Client: Which surface of the target does the binder cover?

Consultant: A mostly helical face of a Dabb family protein from a Cyclobacteriaceae bacterium, plus a neighboring strand. The structures here are modeled, so every effect on binding is a prediction rather than a measurement.

Client: The target sequence is: MITHIVFFNIKPELNKEEVLNSLKKRLLNLNHSIKELKHLEFGINFNSSPASYDAALYSTFDSKKDLETYQNHPEHIEAKEYIADVTTTRAVVDYEI

The starting antibody Fv is: VH: QVQLVQSGAEVKKPGSSVKVSCKASGGSFSIHGISWVRQAPGQGLEWMGWIFPLWDLTNYAQKFQGRVIITADESSNTAYMELNSLKSEDTAVYYCAKYVYKESDEDGRFSLESRFIWGQGTMVTVSS VL: DIVLTQTPLSLPVSLGDQASISCRSSQSFSDIFERNRIHWYLQKPGQSPKLLIYKISNRESGVPDRFSGSGSGTDFTLKISRVEAEDLGVYFCSQLLPGFRLTFGAGTKLELK

Folding the sequences together gives this model.
Amino acid sequence: MITHIVFFNIKPELNKEEVLNSLKKRLLNLNHSIKELKHLEFGINFNSSPASYDAALYSTFDSKKDLETYQNHPEHIEAKEYIADVTTTRAVVDYEI
Amino acid sequence: QVQLVQSGAEVKKPGSSVKVSCKASGGSFSIHGISWVRQAPGQGLEWMGWIFPLWDLTNYAQKFQGRVIITADESSNTAYMELNSLKSEDTAVYYCAKYVYKESDEDGRFSLESRFIWGQGTMVTVSS
Amino acid sequence: DIVLTQTPLSLPVSLGDQASISCRSSQSFSDIFERNRIHWYLQKPGQSPKLLIYKISNRESGVPDRFSGSGSGTDFTLKISRVEAEDLGVYFCSQLLPGFRLTFGAGTKLELK
């Protein structure tokens, strides 16, 4: 099982609540359209410490090949374009168990 | 970098069909995300459709629905656009274009730069 | 469907002039993704289109700073501060819509008087 985790910070000039809700909808909809994606969840952080990111994505795949295939899917590419428009920083961890 | 090389010019009669090829080469490349766009002489650009072959996905502009067939052969890294029931109005230069993007995380800042890489174009002339 | 209307269709200039080209969308965009996907291309005779400005106002690498883009809502503008001979050709605005659908303006021919 492959796990793909991403943390996001939203651009400070944007309405954070509005953007996070839109991003959540876009990402959760991927569960319905991309068969290589086994599970995806998106959580909005309720804490605001200096180490806090604004949100997290957690996703799972059967293999590294499925992750690569998912990343090239047109709906995922559009989601990534949105992420680039609305986020400042991100952190990524990919691991296998 | 990725380059798109299209098949040569063609002259066709009304009522026939044409199949234009678009071969991707150079660097790390694939025919995933190939769009077709045409331009009639002295006129603007018109989107025809695209293909994402890994998921058997195609999408056609409403104007061309039923006349255009976009296919791909991954073993040869080649996409094809077939336009049927040709009319004189179909005289145009036909382009393939591939969506490409590059991610950057410099100093923790995420950005994505994207563009289309264009083929050289294929002139199709439909005359009686 | 969304229509992009360019004005003028022909823009005669002298070298060194300022030039301004307008692109108007038939529909107001409510989503930042859609608003941000307005791009500008230059097509010289016998060549494929070349990207100049992406996401309204960002210059592509190698594009001179005499080119600038701006706009919001439904109205977008490409400006050239001092026209040079290499700038002559046809300028297109475009939008990348959801589902990777492309639409283009009819073009503006920048030509010598």
């Amino acid at each position: 099982m492959i796990t793909h985790i991403v943390f996001f910070n939203i651009k400070p000039e944007l309405n954070k609540e509005e953007v996070l809700n839109s991003l959540k909808k876009r990402l959760l909809n991927l569960n319905h359209s991309i068969k290589e994606l086994k599970h995806l969840e998106f959580g909005i952080n309720f804490n605001s410490s200096p180490a806090s990111y604004d949100a997290a994505l957690y996703s799972t795949f059967d293999s590294k090949k499925d992750l690569e295939t998912y990343q090239n899917h047109p709906e995922h590419i559009e989601a990534k374009e949105y992420i680039a428009d609305v986020t400042t920083t991100r952190a990524v961890v990919d691991y296998e168990i | 970098q990725v380059q798109l090389v299209q098949s040569g010019a063609e002259v066709k009669k009304p009522g026939s069909s044409v199949k234009v090829s678009c071969k991707a080469s150079g660097g790390s490349f694939s025919i995933h995300g190939i769009s077709w766009v045409r331009q009639a002489p002295g006129q603007g650009l018109e989107w025809m459709g695209w293909i994402f072959p890994l998921w058997d996905l195609t999408n056609y502009a409403q104007k061309f629905q039923g006349r255009v067939i976009i296919t791909a052969d991954e073993s040869s890294n080649t996409a094809y656009m077939e336009l049927n029931s040709l009319k004189s109005e179909d005289t145009a230069v036909y382009y393939c274009a591939k969506y490409v993007y590059k991610e950057s995380d410099e100093d923790g800042r995420f950005s994505l730069e994207s563009r289309f890489i264009w083929g050289q174009g294929t002139m199709v002339t439909v005359s009686s | 469907d969304i229509v992009l209307t360019q004005t003028p269709l022909s823009l005669p200039v002298s070298l060194g002039d300022q030039a301004s080209i307008s692109c108007r969308s038939s529909q107001s965009f409510s989503d930042i993704f859609e608003r941000n996907r307005i791009h500008w291309y230059l097509q010289k005779p016998g060549q494929s289109p070349k990207l100049l400005i992406y996401k309204i106002s960002n210059r592509e690498s190698g594009v001179p700073d005499r080119f600038s883009g701006s706009g919001s809502g439904t109205d977008f503008t490409l400006k050239i501060s001092r026209v040079e001979a290499e700038d002559l050709g046809v300028y297109f605005c475009s939008q990348l819509l959801p589902g990777f659908r492309l639409t283009f303006g009819a073009g503006t021919k920048l030509e010598l008087k």

Consultant: Numbering runs sequentially along each chain. Binder residues carry HC or LC, for heavy or light chain; unlabeled residues are the target's.

Client: Is leucine in place of HC Phe52, with glycine in place of LC Ile32, expected to increase affinity?

Consultant: No; a large decrease is expected. HC Phe52 in CDR-H2 rests on Pro74, and LC Ile32 in CDR-L1 on Leu14 and Tyr82. Both substitutions remove hydrophobic bulk, but the mutant has no reliable docked structure to show which matters.

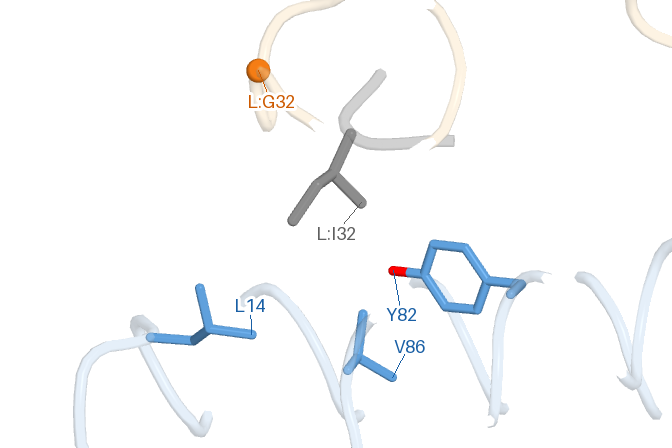
Glycine in place of LC Ile32, overlaid on the earlier pose near Leu14, Tyr82 and Val86, with the old side chain gray, the new orange and the target blue. Here and below, any dashes link polar atoms that lie close in one sampled model; the description keeps to bonds found in a majority of the models.

Client: Would I regret ordering glycine in place of HC His32 with histidine in place of LC Asn36?

Consultant: No, predicted binding improves, making this the running best. In CDR-L1, LC His36 keeps the asparagine's packing against Asp85 and adds a hydrogen bond to its carboxylate. HC position 32 in CDR-H1 has no stable contact either way, though neighboring HC Ile31 now reaches Asn72, so either substitution could be responsible.

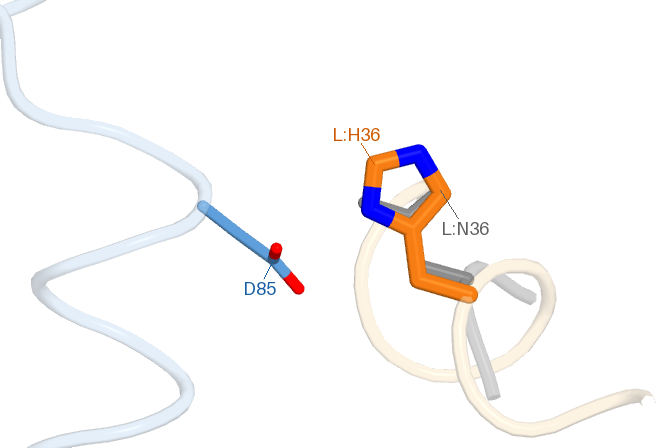
Histidine in place of LC Asn36, beside Asp85.

Client: Does binding survive glutamine in place of HC Tyr101 intact?

Consultant: No, it is predicted to weaken. This CDR-H3 tyrosine packs against Ile77 and hydrogen-bonds to Asn72. Glutamine bonds instead to Glu81 and the Ile77 backbone, while LC Arg37 loses its salt bridge to Glu81. The new polar contacts apparently cannot repay those losses.

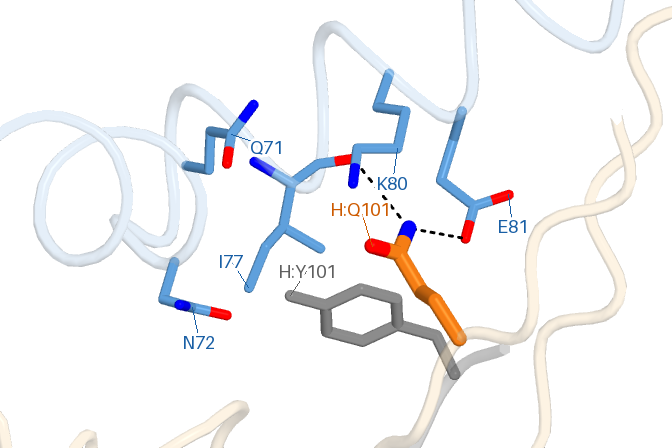
Glutamine in place of HC Tyr101, near Asn72, Ile77 and Glu81.

Client: Does the mutant with asparagine in place of LC Asp31 and leucine in place of LC Phe33 outperform the running best?

Consultant: No, it underperforms in the predictions. LC position 31 only grazes Arg26 either way, though asparagine gives up the complementary charge. Leucine keeps the phenylalanine's contact with Tyr82 but loses Glu81, suggesting that a broad ring covers this helix better.

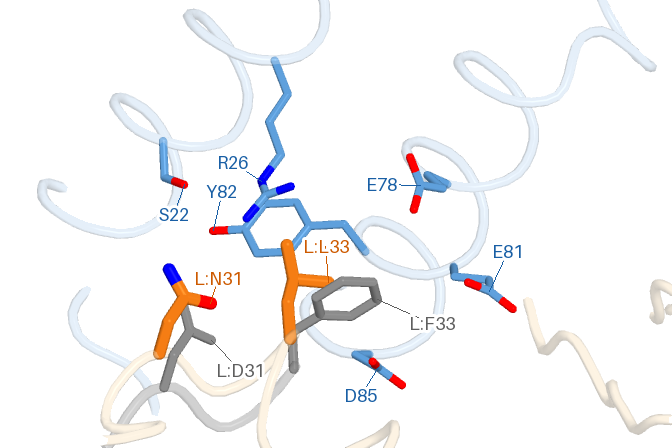
Asparagine in place of LC Asp31 and leucine in place of LC Phe33, near Arg26, Glu81 and Tyr82.

Client: Could glutamine in place of HC Asp105, with arginine in place of LC Phe33, cost some grip?

Consultant: Yes, the modeled grip loosens. In CDR-H3, a salt bridge to Arg90 becomes neutral hydrogen bonds. The new arginine merely brushes Arg26 and Tyr82, giving up the ring's packing, and LC His36 loses its bond to Asp85. Either substitution could hurt.

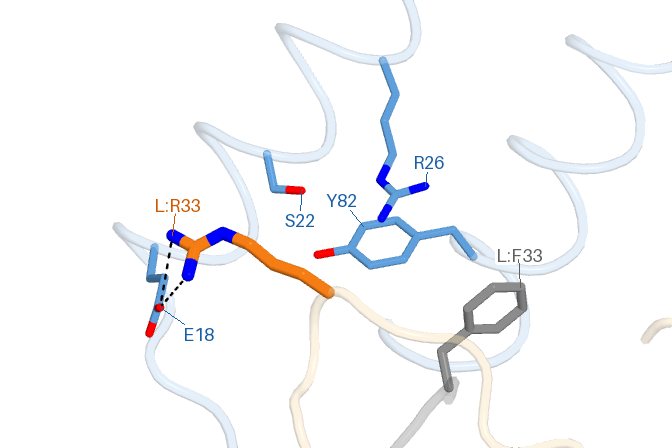
Arginine in place of LC Phe33 near Arg26 and Tyr82, with the old binder overlaid on the new pose.

Client: Is histidine in place of LC Phe100 expected to raise affinity?

Consultant: No; a decrease is expected. This CDR-L3 phenylalanine lies across Pro74, Ile77 and Glu78, whereas histidine retains only Pro74. A smaller, more polar ring seems poorly suited to this largely nonpolar patch.

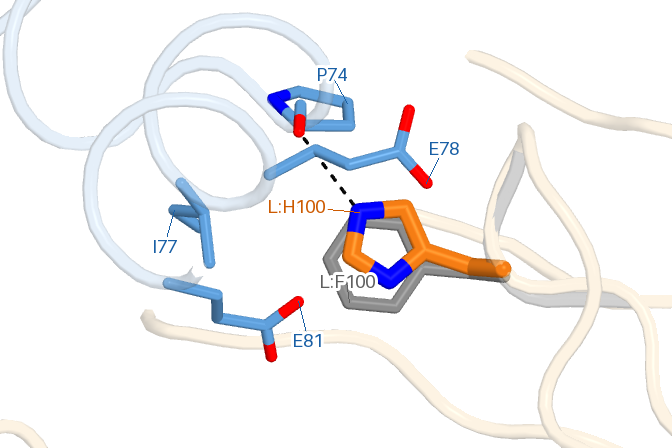
Histidine in place of LC Phe100, near Pro74, Ile77 and Glu78.

Client: Would I regret aspartate in place of HC Gly108 with asparagine in place of LC Leu97?

Consultant: Probably; predicted binding gets much worse. HC position 108 in CDR-H3 keeps its backbone hydrogen bond with Arg90, and LC position 97 in CDR-L3 still only skims Glu78. The contacts don't explain the drop.

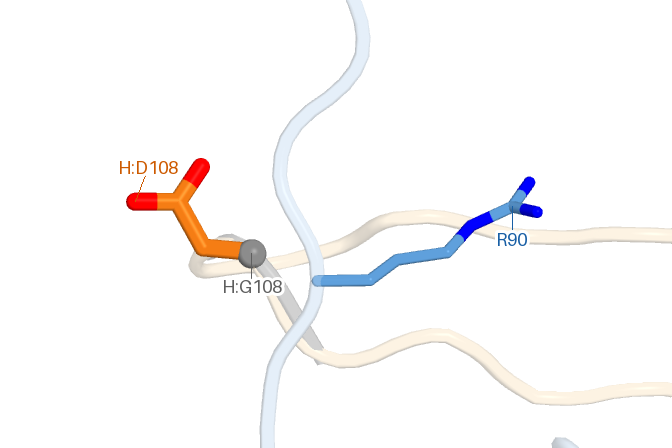
Aspartate in place of HC Gly108, beside Arg90.

Client: Does binding hold up with lysine in place of HC Ile31?

Consultant: Yes, it is predicted to stay about the same, and the running best keeps isoleucine. Packing against Asn72 fades to a glancing touch, so that CDR-H1 contact probably contributes little.

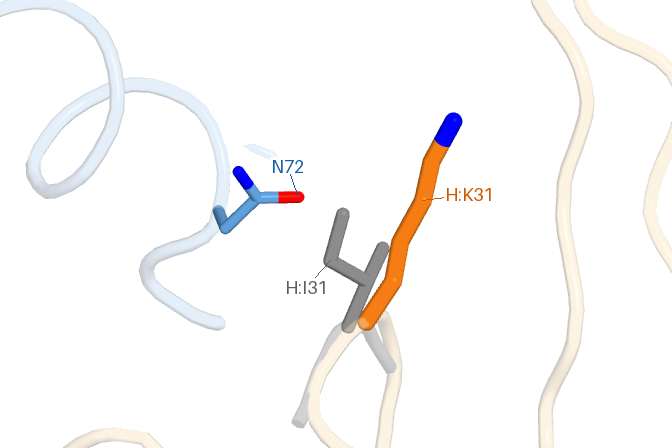
Lysine in place of HC Ile31, beside Asn72.

Client: Is it correct that tyrosine in place of HC Trp55 outperforms the running best?

Consultant: Correct, by prediction, and it becomes the running best. The CDR-H2 tryptophan packs against Glu36, Thr69, His73 and Pro74. Tyrosine gives up Pro74 but adds hydrogen bonds to Glu36 and the Thr69 backbone. A ring tipped with a hydroxyl appears to suit this partly polar site.

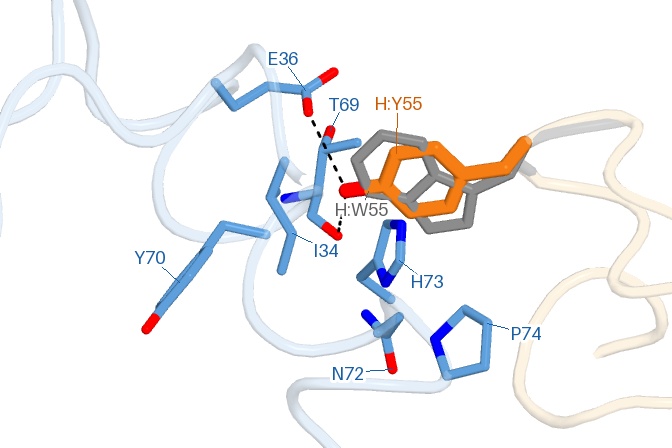
Tyrosine in place of HC Trp55, near Glu36, Thr69 and His73.

Client: Could phenylalanine in place of HC Tyr55, with arginine in place of HC Leu57, loosen the grip?

Consultant: Yes, the computed grip loosens sharply. Phenylalanine still packs but, lacking the hydroxyl, loses both hydrogen bonds. Arginine hardly reaches His73 and Pro74, where the CDR-H2 leucine sits snugly. Both losses plausibly contribute.

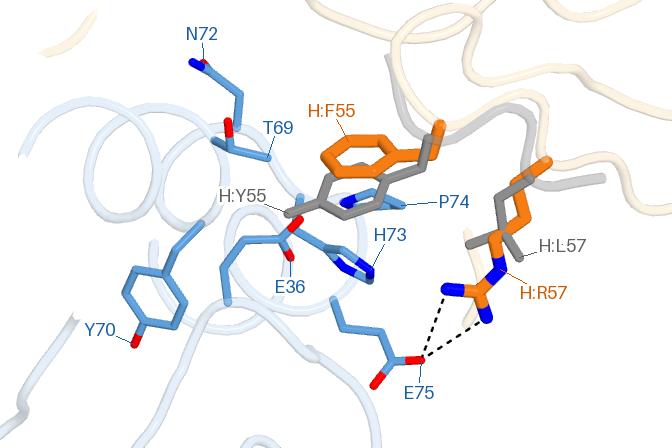
Phenylalanine in place of HC Tyr55 and arginine in place of HC Leu57, near Glu36, His73 and Pro74.

Client: Should affinity rise with tyrosine in place of HC Phe110 and glutamate in place of LC Phe100?

Consultant: No; a steep fall is expected. HC Phe110 in CDR-H3 nestles among Lys80, Ile83, Ala84 and Arg90, while LC Phe100 covers Pro74, Ile77 and Glu78. Added polarity may disturb either patch, especially a negative charge beside Glu78, but no dependable pose emerges to confirm it.

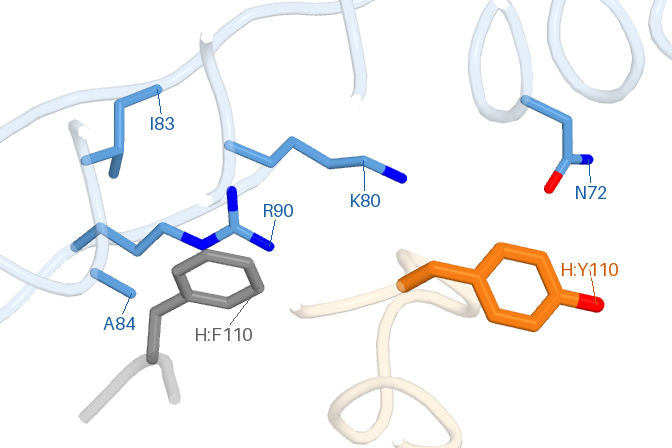
Tyrosine in place of HC Phe110, overlaid on the earlier pose near Lys80, Ile83, Ala84 and Arg90.

Client: Is methionine in place of HC Tyr101, with glycine in place of HC Phe110, an order I'd regret?

Consultant: Probably; modeled binding is far weaker. Methionine keeps Ile77 but loses the Asn72 hydrogen bond. Glycine leaves the phenylalanine's site empty, and HC Asp105 loses its salt bridge to Arg90, hinting that the ring also steadies the loop.

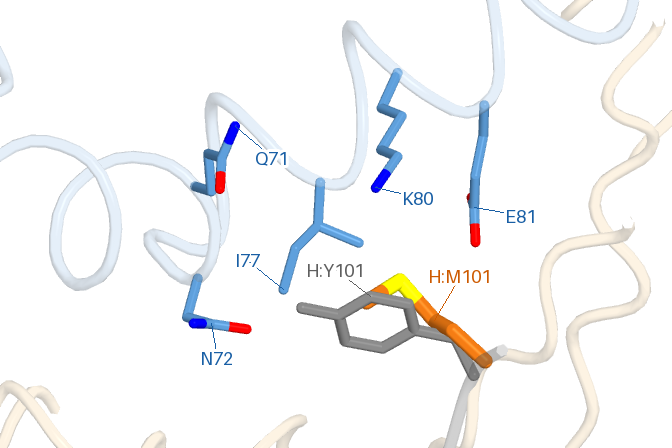
Methionine in place of HC Tyr101, near Asn72 and Ile77.

Client: Does binding survive tryptophan in place of HC Glu103 with isoleucine in place of HC Leu112?

Consultant: Yes, and it is predicted to improve, so both CDR-H3 substitutions join the running best. Tryptophan trades a salt bridge with Lys80 for packing across Gln71, Ile77 and Lys80. Isoleucine keeps Glu81 and exchanges Lys80 for Ala84. Broader burial may outweigh an exposed charge pair, though neither substitution is assessed alone.

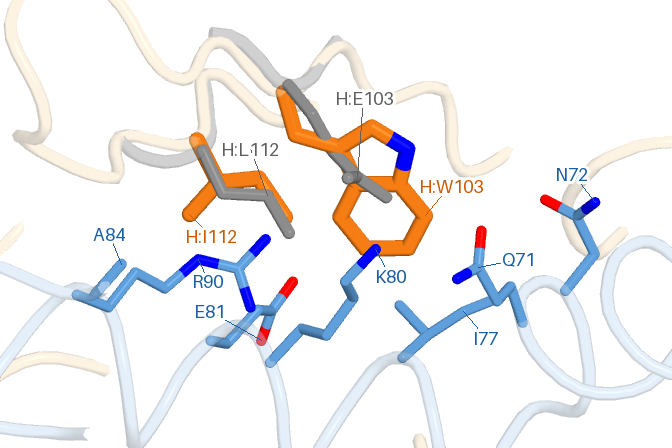
Tryptophan in place of HC Glu103 and isoleucine in place of HC Leu112, near Gln71, Ile77, Lys80 and Ala84.

Client: Does aspartate in place of HC Gly108, with threonine in place of HC Ser114, beat the running best?

Consultant: No, it is predicted to fall far short. The backbone bond to Arg90 persists, but threonine only presses against Glu81, where the CDR-H3 serine makes a hydrogen bond. Both mutants carrying this aspartate fare badly, so the loop may need glycine's conformational freedom.

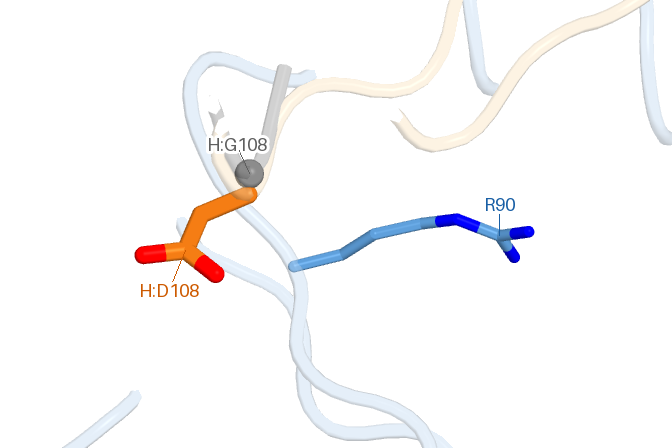
Aspartate in place of HC Gly108, next to Arg90.

Client: Could asparagine in place of HC Tyr55, with methionine in place of HC Tyr101, cost grip?

Consultant: Yes, the predicted grip slackens. Asparagine still bonds to the Thr69 backbone but loses Glu36, probably being too short. Methionine again forfeits Asn72, and farther away LC His36 lets go of Asp85.

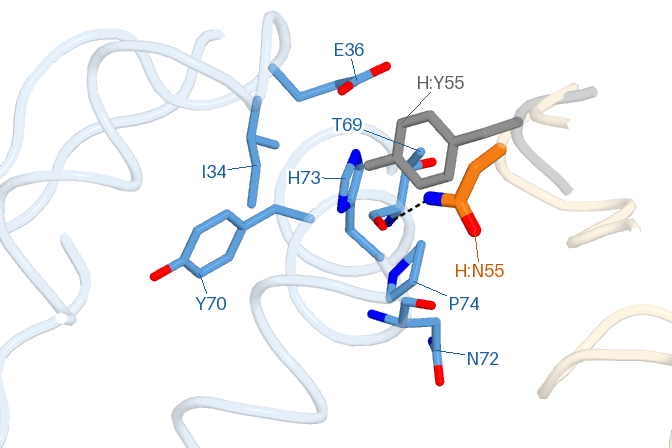
Asparagine in place of HC Tyr55, near Glu36, Thr69 and His73.

Client: Is phenylalanine in place of HC Leu54 expected to increase affinity?

Consultant: No; a large decrease is expected. Both side chains pack against Thr69 from CDR-H2, so the contacts offer no explanation. The rigid ring may crowd the loop.

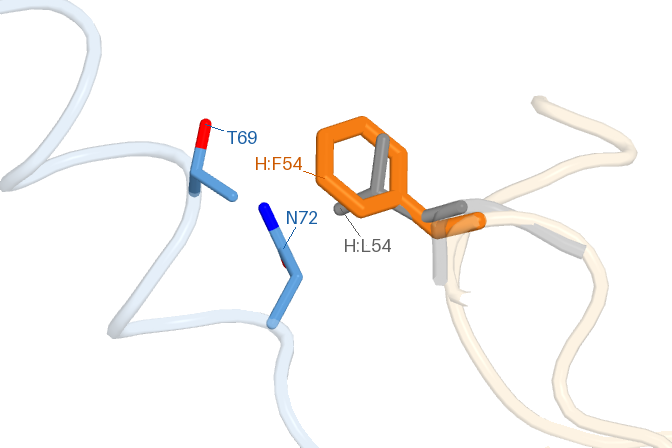
Phenylalanine in place of HC Leu54, near Thr69 and Asn72.

Client: Would I regret arginine in place of HC Leu57 with tryptophan in place of HC Phe110?

Consultant: Probably; computed binding drops a long way. Arginine hydrogen-bonds to His73 but sacrifices the leucine's packing on His73 and Pro74. Tryptophan loses Ala84 despite its size, which suggests a poorer fit, though the blame cannot be divided.

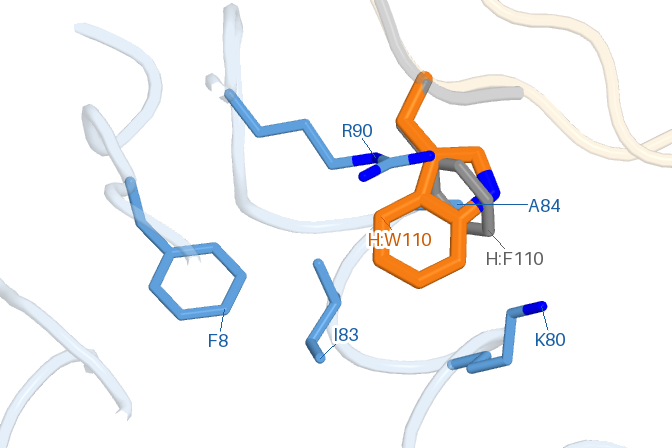
Tryptophan in place of HC Phe110, near Lys80, Ile83, Ala84 and Arg90.

Client: Does binding survive glycine in place of HC Tyr101 with lysine in place of LC Arg37?

Consultant: No, it is predicted to weaken greatly. Glycine abandons Asn72 and Ile77. The CDR-L1 arginine forms salt bridges with both Glu78 and Glu81, while lysine holds neither. Charge alone seems insufficient without arginine's forked tip.

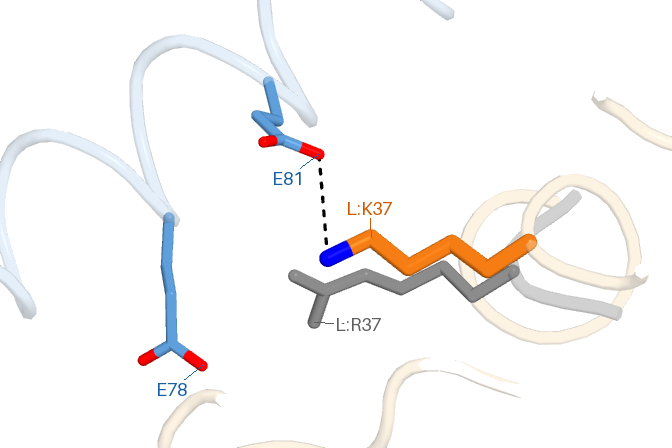
Lysine in place of LC Arg37, near Glu78 and Glu81.

Client: Which design comes out best overall?

Consultant: The one carrying HC Gly32, HC Tyr55, HC Trp103, HC Ile112 and LC His36, predicted to bind far better than the start.

Its sequence is: VH: QVQLVQSGAEVKKPGSSVKVSCKASGGSFSIGGISWVRQAPGQGLEWMGWIFPLYDLTNYAQKFQGRVIITADESSNTAYMELNSLKSEDTAVYYCAKYVYKWSDEDGRFSIESRFIWGQGTMVTVSS VL: DIVLTQTPLSLPVSLGDQASISCRSSQSFSDIFERHRIHWYLQKPGQSPKLLIYKISNRESGVPDRFSGSGSGTDFTLKISRVEAEDLGVYFCSQLLPGFRLTFGAGTKLELK

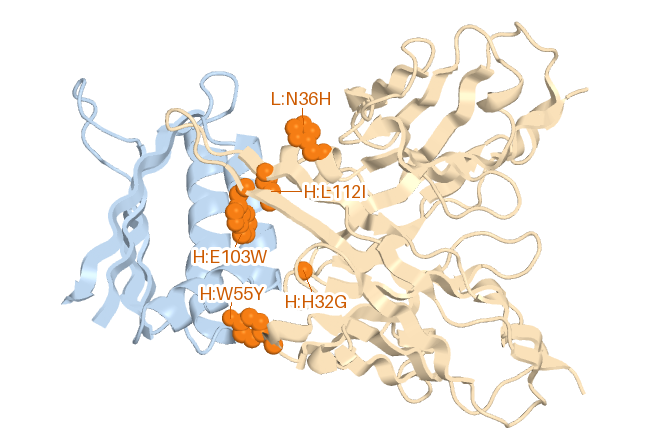
The final complex, with the target pale blue, the binder pale orange and side chains that differ from the start as orange spheres.

Client: What does this target want from a binder?

Consultant: The predictions favor aromatic rings along the helical face. The clearest cases, from single substitutions, are HC Tyr55 bonding to Glu36 and Thr69, HC Tyr101 spanning Asn72 and Ile77, and LC Phe100 covering Pro74 to Glu78. Paired substitutions also support HC Phe110 by Ile83 and Ala84, HC Trp103 over Lys80, and LC Phe33 on Tyr82.

Around those rings, the models favor complementary polar partners: LC Arg37 and HC Ser114 for the helix's glutamates, LC His36 for Asp85, and HC Asp105 for Arg90. They also favor keeping leucine at HC positions 54 and 57 and glycine at HC position 108. They argue against shrinking the key rings, putting charges on nonpolar patches, or assuming that extra bulk or a new hydrogen bond repays lost packing.